# Tuning a minibinder against a putative GAF sensor protein

The target was a putative GAF sensor protein from Actinoplanes.

Target sequence: MNTITTTELFSRLGQPARIQQIARYDVFDSTLQAQLDALSARTADLLGTPVSMVSVVLDSSQFIIGQHGVPGWMAEVQGTPAEWALCSHTVLAGEPYCIADGTVDPVHADNPLFAMAPIRSYAGVPLTDDSGHVLGAHCVIDVVPRTFTDADIATLTTGATEAMRLLTEHRTRPHPAG

Starting minibinder sequence: SSSRLEMNFRFFAAFLRFVERAAAAEASSSYSSSEREAIRVFRRILRRVFRLAIRVVRREERERR

The predicted pose of the binder on its target:
Amino acid sequence: MNTITTTELFSRLGQPARIQQIARYDVFDSTLQAQLDALSARTADLLGTPVSMVSVVLDSSQFIIGQHGVPGWMAEVQGTPAEWALCSHTVLAGEPYCIADGTVDPVHADNPLFAMAPIRSYAGVPLTDDSGHVLGAHCVIDVVPRTFTDADIATLTTGATEAMRLLTEHRTRPHPAG
Amino acid sequence: SSSRLEMNFRFFAAFLRFVERAAAAEASSSYSSSEREAIRVFRRILRRVFRLAIRVVRREERERR
């Protein structure tokens, strides 16, 4: 069964060890966000999609830390509830996650985003750090139905590897024991 | 915790109503001044939710040590 309740989603995303790893990254750094915006623009160009993002997924919300082509209100708010976020599913899967047409997908068809935005298809790959925890996703979104190929996923995976390199450059180190 | 889940539910309900208005405003290519203020408010709330989640996890880790 691919349907997940809000309570199940919150519980699985809210594992303390995962959130503790996210806490190590300075995701509000403006240099990082500029770099991840540029990365997202390159991925969107390579895959021919109008939208690409880099996201961090907390227990109840998705935070957009890099983006290209995202609608203006979403770009300014920088997030959505986790239960609307398609990247939440990429995080929980821990592997590439694709939706060829969200409006007829049995898991996602009643997601409010498909009613409010002209989005139809999604491909995301997990952002996995060196602890093995998945922090979020690098993804693309298209306004037409689309089956993403293995070559598309390979391109997206290359982008996710670069996103993790950039994130790691902005990882705060633990303070030395006093 | 149940108080954090309750706060997220109220945030999501308000956020849904905002998104419906913002999508309509974006389709018409304009935002009113009240819609622009709502965008700023939700951005601020989202960042507080992020920071609170981090604070809780750091406190719990410290208490286990």
């Amino acid at each position: 069964m691919n349907t997940i309740t809000t309570t199940e989603l919150f519980s699985r995303l809210g594992q303390p060890a995962r959130i503790q790893q996210i806490a190590r990254y300075d995701v509000f750094d403006s240099t990082l966000q500029a770099q991840l915006d540029a990365l997202s623009a390159r991925t969107a160009d390579l895959l021919g999609t109008p939208v690409s993002m880099v996201s961090v997924v907390l227990d109840s919300s998705q935070f957009i830390i890099g983006q290209h082509g995202v609608p203006g209100w979403m770009a300014e708010v920088q997030g959505t509830p986790a239960e609307w976020a398609l990247c939440s599913h990429t995080v929980l899967a821990g592997e590439p996650y694709c939706i060829a047409d969200g409006t007829v997908d049995p898991v996602h068809a009643d997601n409010p985003l498909f009613a409010m935005a002209p989005i139809r298809s999604y491909a995301g790959v997990p952002l996995t750090d060196d602890s093995g925890h998945v922090l979020g996703a690098h993804c693309v979104i298209d306004v037409v139905p689309r089956t993403f190929t293995d070559a598309d996923i390979a391109t997206l995976t290359t982008g996710a590897t670069e996103a993790m390199r950039l994130l790691t450059e902005h990882r705060t180190r633990p303070h030395p024991a006093g | 915790s149940s108080s954090r889940l309750e706060m997220n539910f109220r945030f999501f309900a308000a956020f849904l109503r905002f998104v419906e208005r913002a999508a309509a405003a974006e389709a018409s290519s304009s935002y009113s001044s009240s819609e622009r203020e709502a965008i700023r408010v939700f951005r601020r709330i989202l960042r507080r939710v992020f920071r609170l989640a981090i604070r809780v996890v750091r406190r719990e880790e410290r208490e286990r040590r």

All structures and effects on binding described here came from computed models of the complex, with nothing measured in the lab.

## Nonpolar contacts along both helices

The first step was V19A, in the binder's first helix, where Val19 rested against the target's Trp73, Trp84 and Met116. The variant ranked far better and became the running best. Alanine kept the same neighbors, while binder Leu16 reached target Pro112 and binder Glu26 settled against Trp73, although binder Phe15 lost touch with target Val77. The smaller side chain probably let the helix sit more comfortably against the bulky tryptophans.

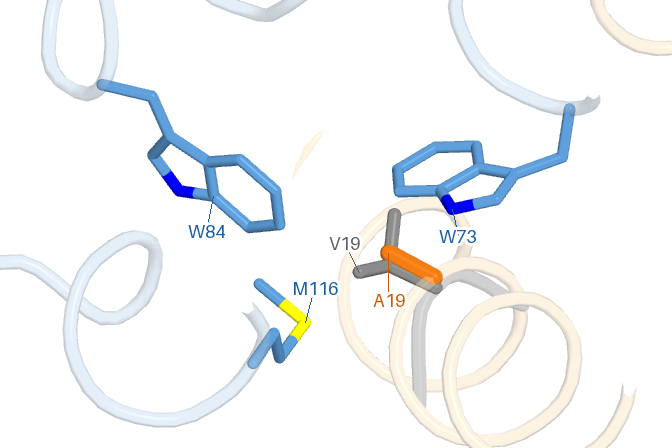
V19A beside target Trp73, Trp84 and Met116, with the old side chain in gray, the new one in orange and target residues in blue. In every panel, a dashed line is a polar contact in that particular model; some don't hold up in repeat predictions, and the text doesn't count them.

On the second helix, V57H replaced a valine that touched the target's Ile19 and Gln20. This ranked far worse than the running best, and the binder could no longer be placed reliably on the target. Histidine is larger and more polar than valine, and either property may have spoiled the fit.

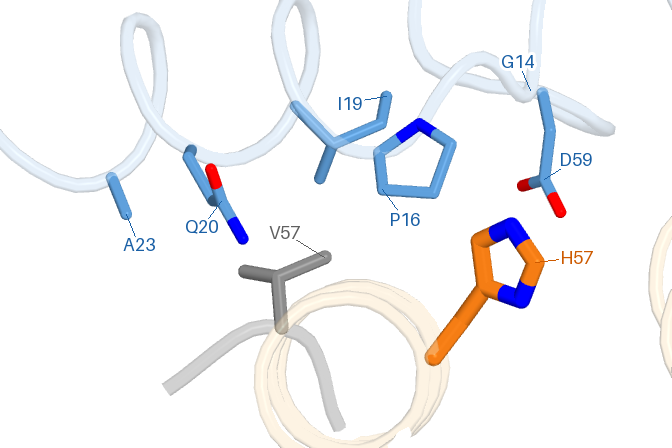
V57H overlaid on the earlier pose, near target Pro16, Ile19 and Gln20.

A19E put a glutamate where the binder's new alanine met target Trp73, Trp84 and Met116. The result was a far worse ranking, so Ala19 stayed. No dependable binding pose emerged. Burying a carboxylate means stripping away its water, and these greasy neighbors likely offered neither compensation nor room.

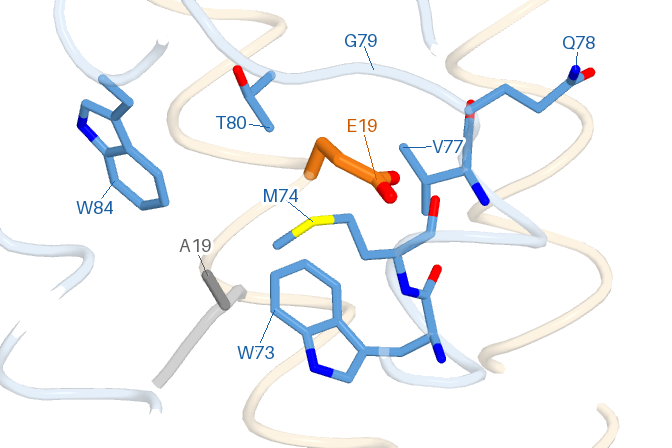
A19E overlaid on the earlier pose, near target Trp73, Val77 and Trp84.

Next came F50L. Binder Phe50 sat among the target's Ile22, Val27, Phe28, Leu58 and Phe63. With leucine there, the design ranked far worse. Its position on the target became uncertain, which suggests that being hydrophobic was not enough: this patch seemed to need the volume and flat face of the ring.

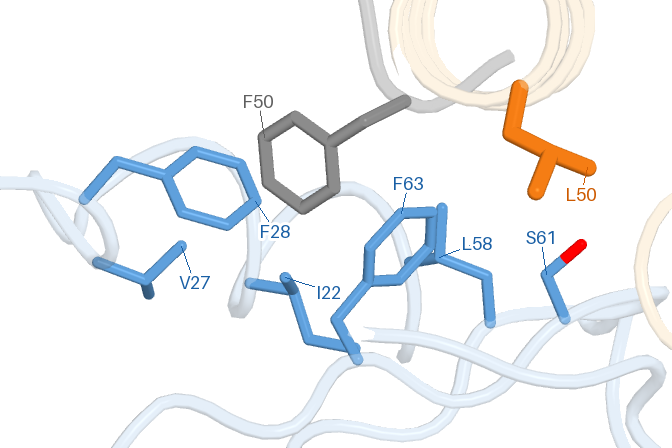
F50L overlaid on the earlier pose, among target Ile22, Val27, Phe28, Leu58 and Phe63.

One helical turn away, L46R changed a leucine that lay against target Phe63, Val77 and Gly79. It too ranked far worse, leaving the running best unchanged. The modelled complex was too doubtful to interpret, but a long, charged arginine would plausibly struggle to fit such a nonpolar spot.

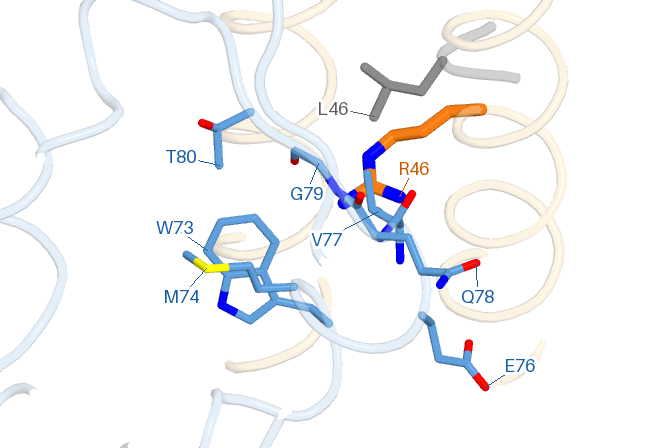
L46R overlaid on the earlier pose, near target Val77, Gln78 and Gly79.

## Around the target's Glu83, Ala23 and Trp73

F12Q swapped a ring for an amide on the first helix, where Phe12 contacted the target's Pro81, Glu83 and Trp84. The mutation ranked better and was carried forward alongside V19A. Gln12 gave up Trp84 but stayed against Pro81 and Glu83, and it made a hydrogen bond to the latter. An acidic neighbor probably suited a hydrogen bond donor better than a phenyl ring. The gain came even though binder Tyr31 lost contact with Trp73 and binder Arg43 lost its hydrogen bonds to target Gln78 and the Glu76 backbone.

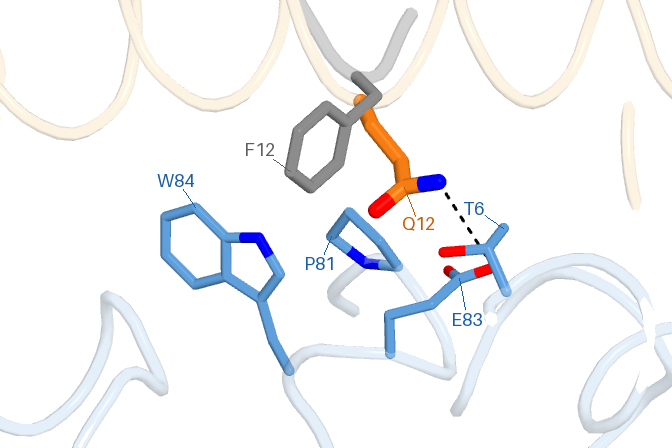
F12Q with target Thr6, Pro81, Glu83 and Trp84.

Binder Ile54 leaned on the target's Ala23, and I54E made it acidic. That step ranked far worse and gave no trustworthy pose. Alanine's methyl group cannot pair with a charge, so a useful nonpolar contact was probably lost for nothing in return.

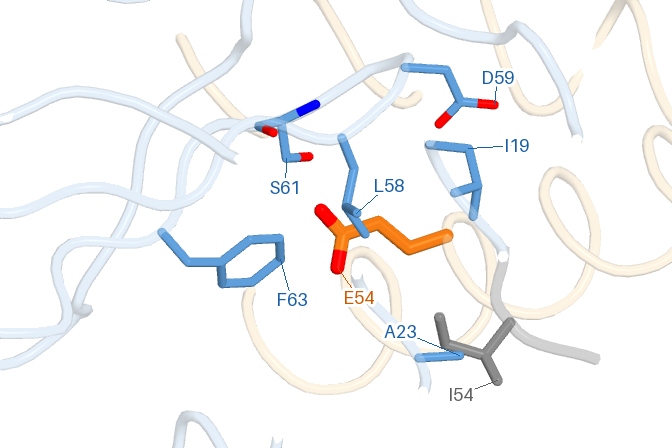
I54E overlaid on the earlier pose, near target Ile19, Ala23, Leu58 and Asp59.

F18E introduced the same acid in place of binder Phe18, which touched target Trp73 and Val77. Again the ranking was far worse, and the prediction did not settle on a convincing complex. Covering those hydrophobic side chains was likely a job that a ring could do and a carboxylate could not.

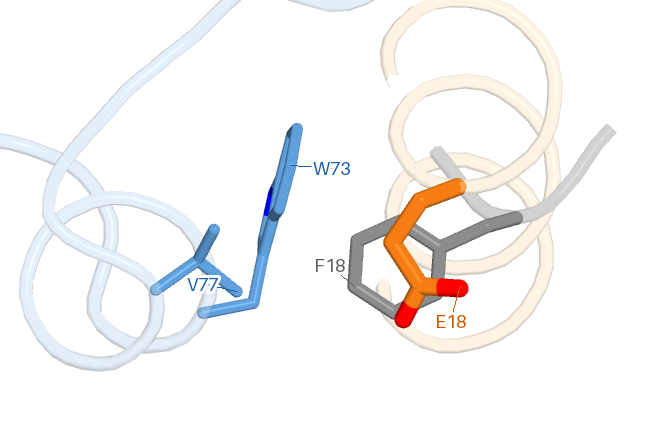
F18E overlaid on the earlier pose, beside target Trp73 and Val77.

## The target's serines and its tryptophan patch

Binder Val49 only grazed the target's Ser60 and Ser61, and V49H gave it a polar ring. The variant ranked about the same as the running best and was not kept. His49 did form a hydrogen bond to Ser61, but such a bond may gain little when both partners could bond to water instead.

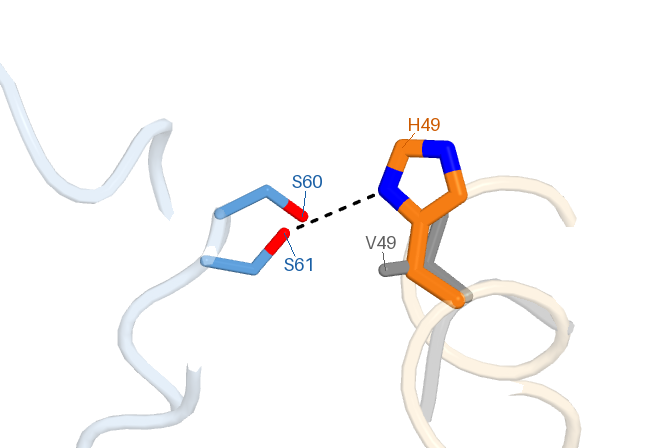
V49H next to target Ser60 and Ser61.

E26Y altered a binder glutamate that lay against target Pro71 and Trp73 and made hydrogen bonds to the backbone of Gly72 and Trp73. Tyrosine ranked worse. It preserved the packing but lost those backbone bonds, which probably helped anchor this end of the first helix. Binder Asn8 gained a contact with target Phe10 and binder Arg43 recovered its hydrogen bonds, without making up the difference.

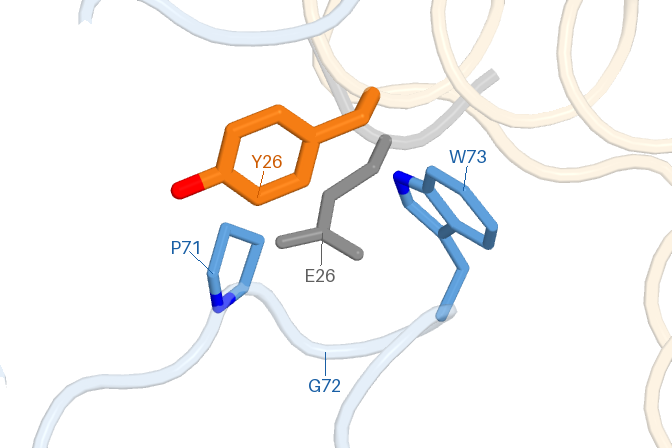
E26Y with target Pro71, Gly72 and Trp73.

In F15I, a branched aliphatic side chain replaced the binder ring nestled among target Trp73, Thr80, Pro81 and Trp84. This design ranked far worse, and its placement was unreliable. Isoleucine is shorter and branches close to the backbone, so it likely could not fill the space the way phenylalanine did.

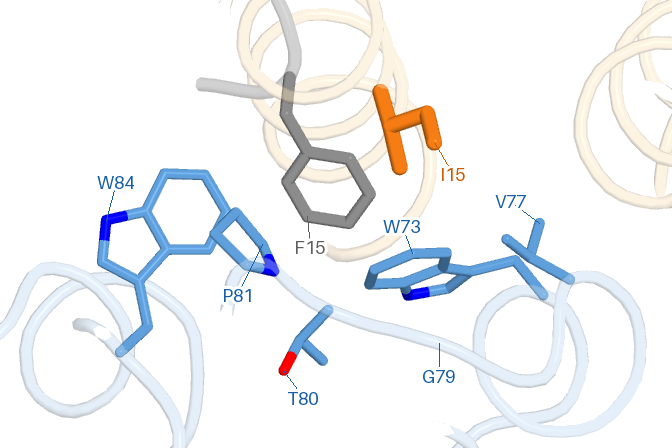
F15I among target Trp73, Thr80, Pro81 and Trp84.

## Toward the binder's termini

I54F returned to the binder isoleucine facing target Ala23, this time with an aromatic replacement. It ranked far worse than the running best, with no credible pose to inspect. Taken with I54E, this suggested that the site cared about shape as well as polarity, and that a ring was too bulky.

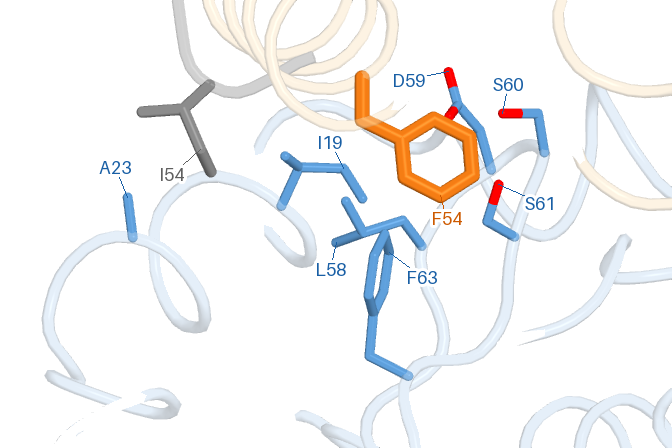
I54F overlaid on the earlier pose, near target Ile19, Ala23, Leu58 and Phe63.

Near the binder's N-terminus, R4H replaced an arginine that touched target Phe10 and formed a salt bridge with Asp59. The ranking hardly moved, and Arg4 was retained. His4 lost the salt bridge and merely brushed Phe10. Binder Leu5 also came away from target Thr7 and Phe10, and binder Leu46 from Val77, while the hydrogen bonds of binder Arg43 returned. Either the salt bridge contributed little or these shifts offset one another.

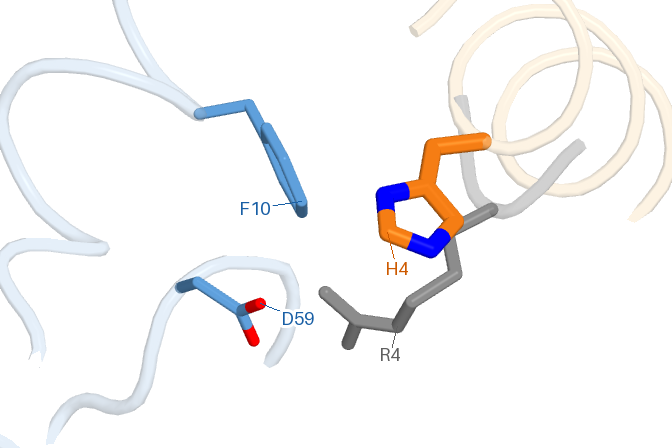
R4H beside target Phe10 and Asp59.

V57N placed a small amide where binder Val57 met target Ile19 and Gln20. A far worse ranking followed, and the binding geometry was left in doubt. Asparagine is close to valine in size, so polarity now looked like the more probable problem shared with histidine, though asparagine's poor fit in helices may have added to it.

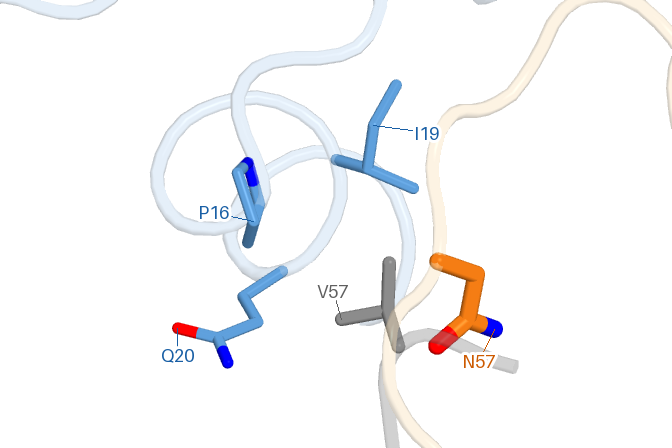
V57N overlaid on the earlier pose, near target Pro16, Ile19 and Gln20.

## Beside the target's Ser60, Pro81 and Phe10

V49L lengthened the binder valine that skimmed target Ser60 and Ser61. Leucine ranked better, joining V19A+F12Q in the running best. It still made only glancing contact with the serines. Elsewhere, binder Glu61 gained a hydrogen bond to target Gln20, and binder Arg43 bonded again to Gln78 and the Glu76 backbone. Those Arg43 bonds had also appeared in variants that did not improve, so the contacts do not fully explain the gain. Leucine favors helices more than valine does and may have steadied the second helix.

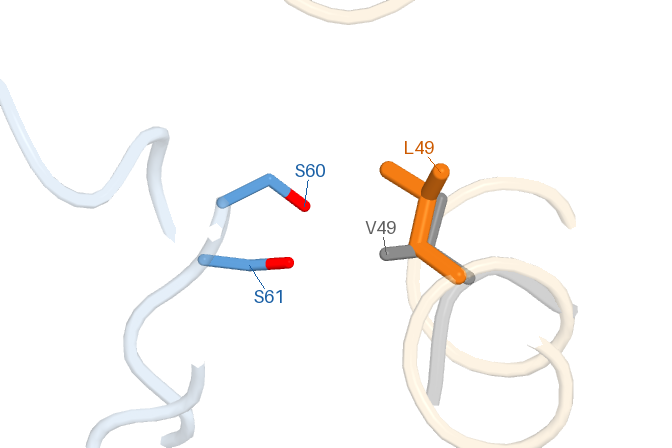
V49L next to target Ser60 and Ser61.

Binder Phe11 lay against the target's Pro81, and F11L exchanged its ring for leucine. The design ranked far worse. Leu11 had no consistent contact with the target, and binder Leu46 lost target Val77, although binder Phe42 picked it up and binder Tyr31 reached Trp73. Aromatic rings stack well on proline, which may be why this modest-looking contact mattered so much.

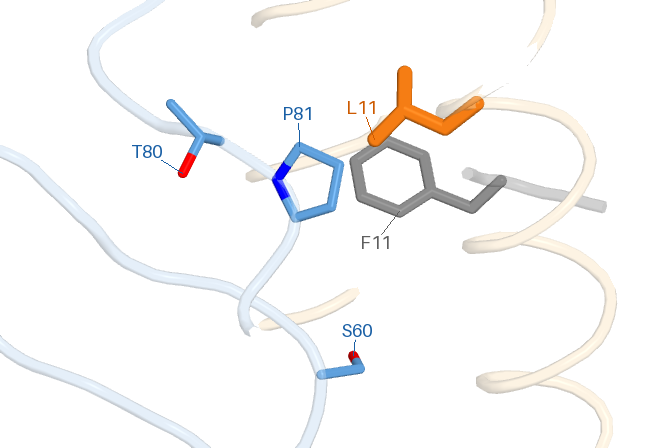
F11L with target Ser60, Thr80 and Pro81.

F15L made the same exchange at binder Phe15, amid target Trp73, Thr80, Pro81 and Trp84. It also ranked far worse. Leu15 lost Thr80 while keeping the other neighbors, and binder Leu5, Phe18 and Ala19 parted from target Thr7, Val77 and Trp84, respectively. New hydrogen bonds from binder Gln12 to Trp84 and binder Tyr31 to the Trp73 backbone did not compensate. With both leucine and isoleucine faring badly, the ring itself seemed important for seating the helix.

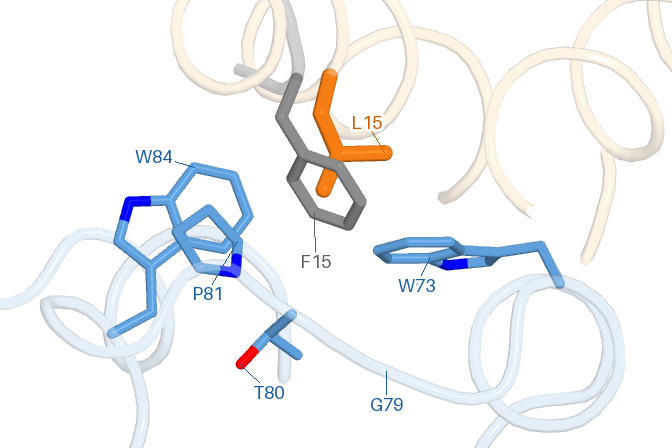
F15L among target Trp73, Thr80, Pro81 and Trp84.

L5V shortened a binder leucine that touched the target's Thr7 and Phe10. It ranked roughly level with the running best, which kept Leu5. Valine held on to Phe10 but no longer reached Thr7, implying that the threonine contact counted for little.

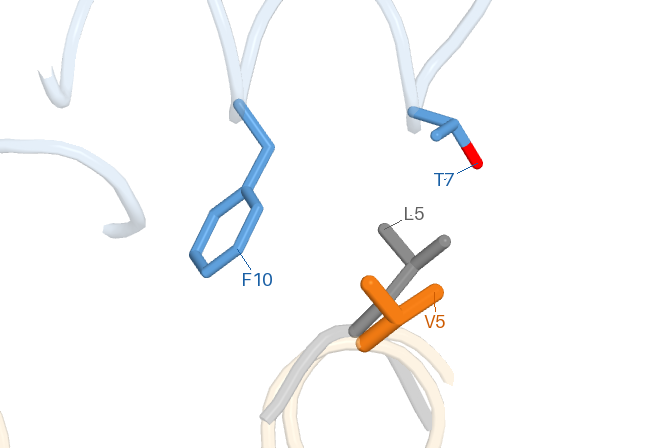
L5V beside target Thr7 and Phe10.

## The whole interface

The best design overall was V19A+F12Q+V49L, which ranked far better than the start and had a confidently predicted interface.

Final sequence: SSSRLEMNFRFQAAFLRFAERAAAAEASSSYSSSEREAIRVFRRILRRLFRLAIRVVRREERERR

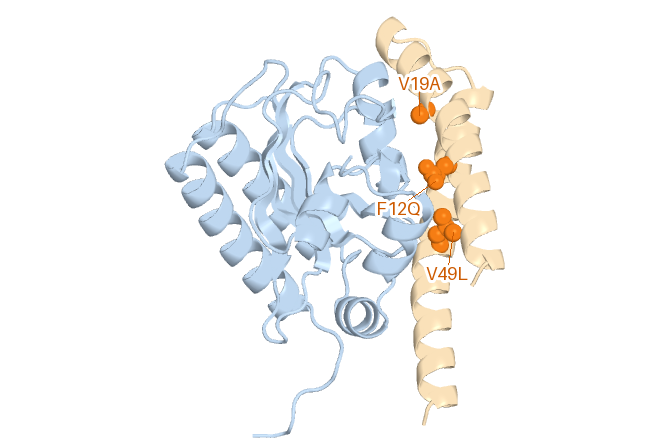
The final complex, with the target in pale blue, the binder in pale orange and side chains that differ from the start as orange spheres.

The predictions favored a binder that covered the target's hydrophobic patches with closely fitting side chains. On the first helix, that meant Phe11, Phe15 and Phe18 over the surface formed by target Trp73, Val77, Pro81 and Trp84, with a small Ala19 beside the tryptophans. On the second, it meant Leu46 and Phe50 around target Phe63, followed by the aliphatic Ile54 and Val57 against target Ala23 and Ile19.

Polar binder residues were favored at Gln12, which bonded to target Glu83, and at Glu26, which bonded to the target backbone at Gly72 and Trp73. Leucine was preferred at binder position 49 despite little direct contact, while positions 4 and 5 tolerated the mutations tried.

The changes to avoid, for predicted binding, were trading the rings at binder positions 11, 15 or 50 for aliphatic side chains, placing charge at 18, 19, 46 or 54, adding bulk at 19 or 54, and making 57 polar.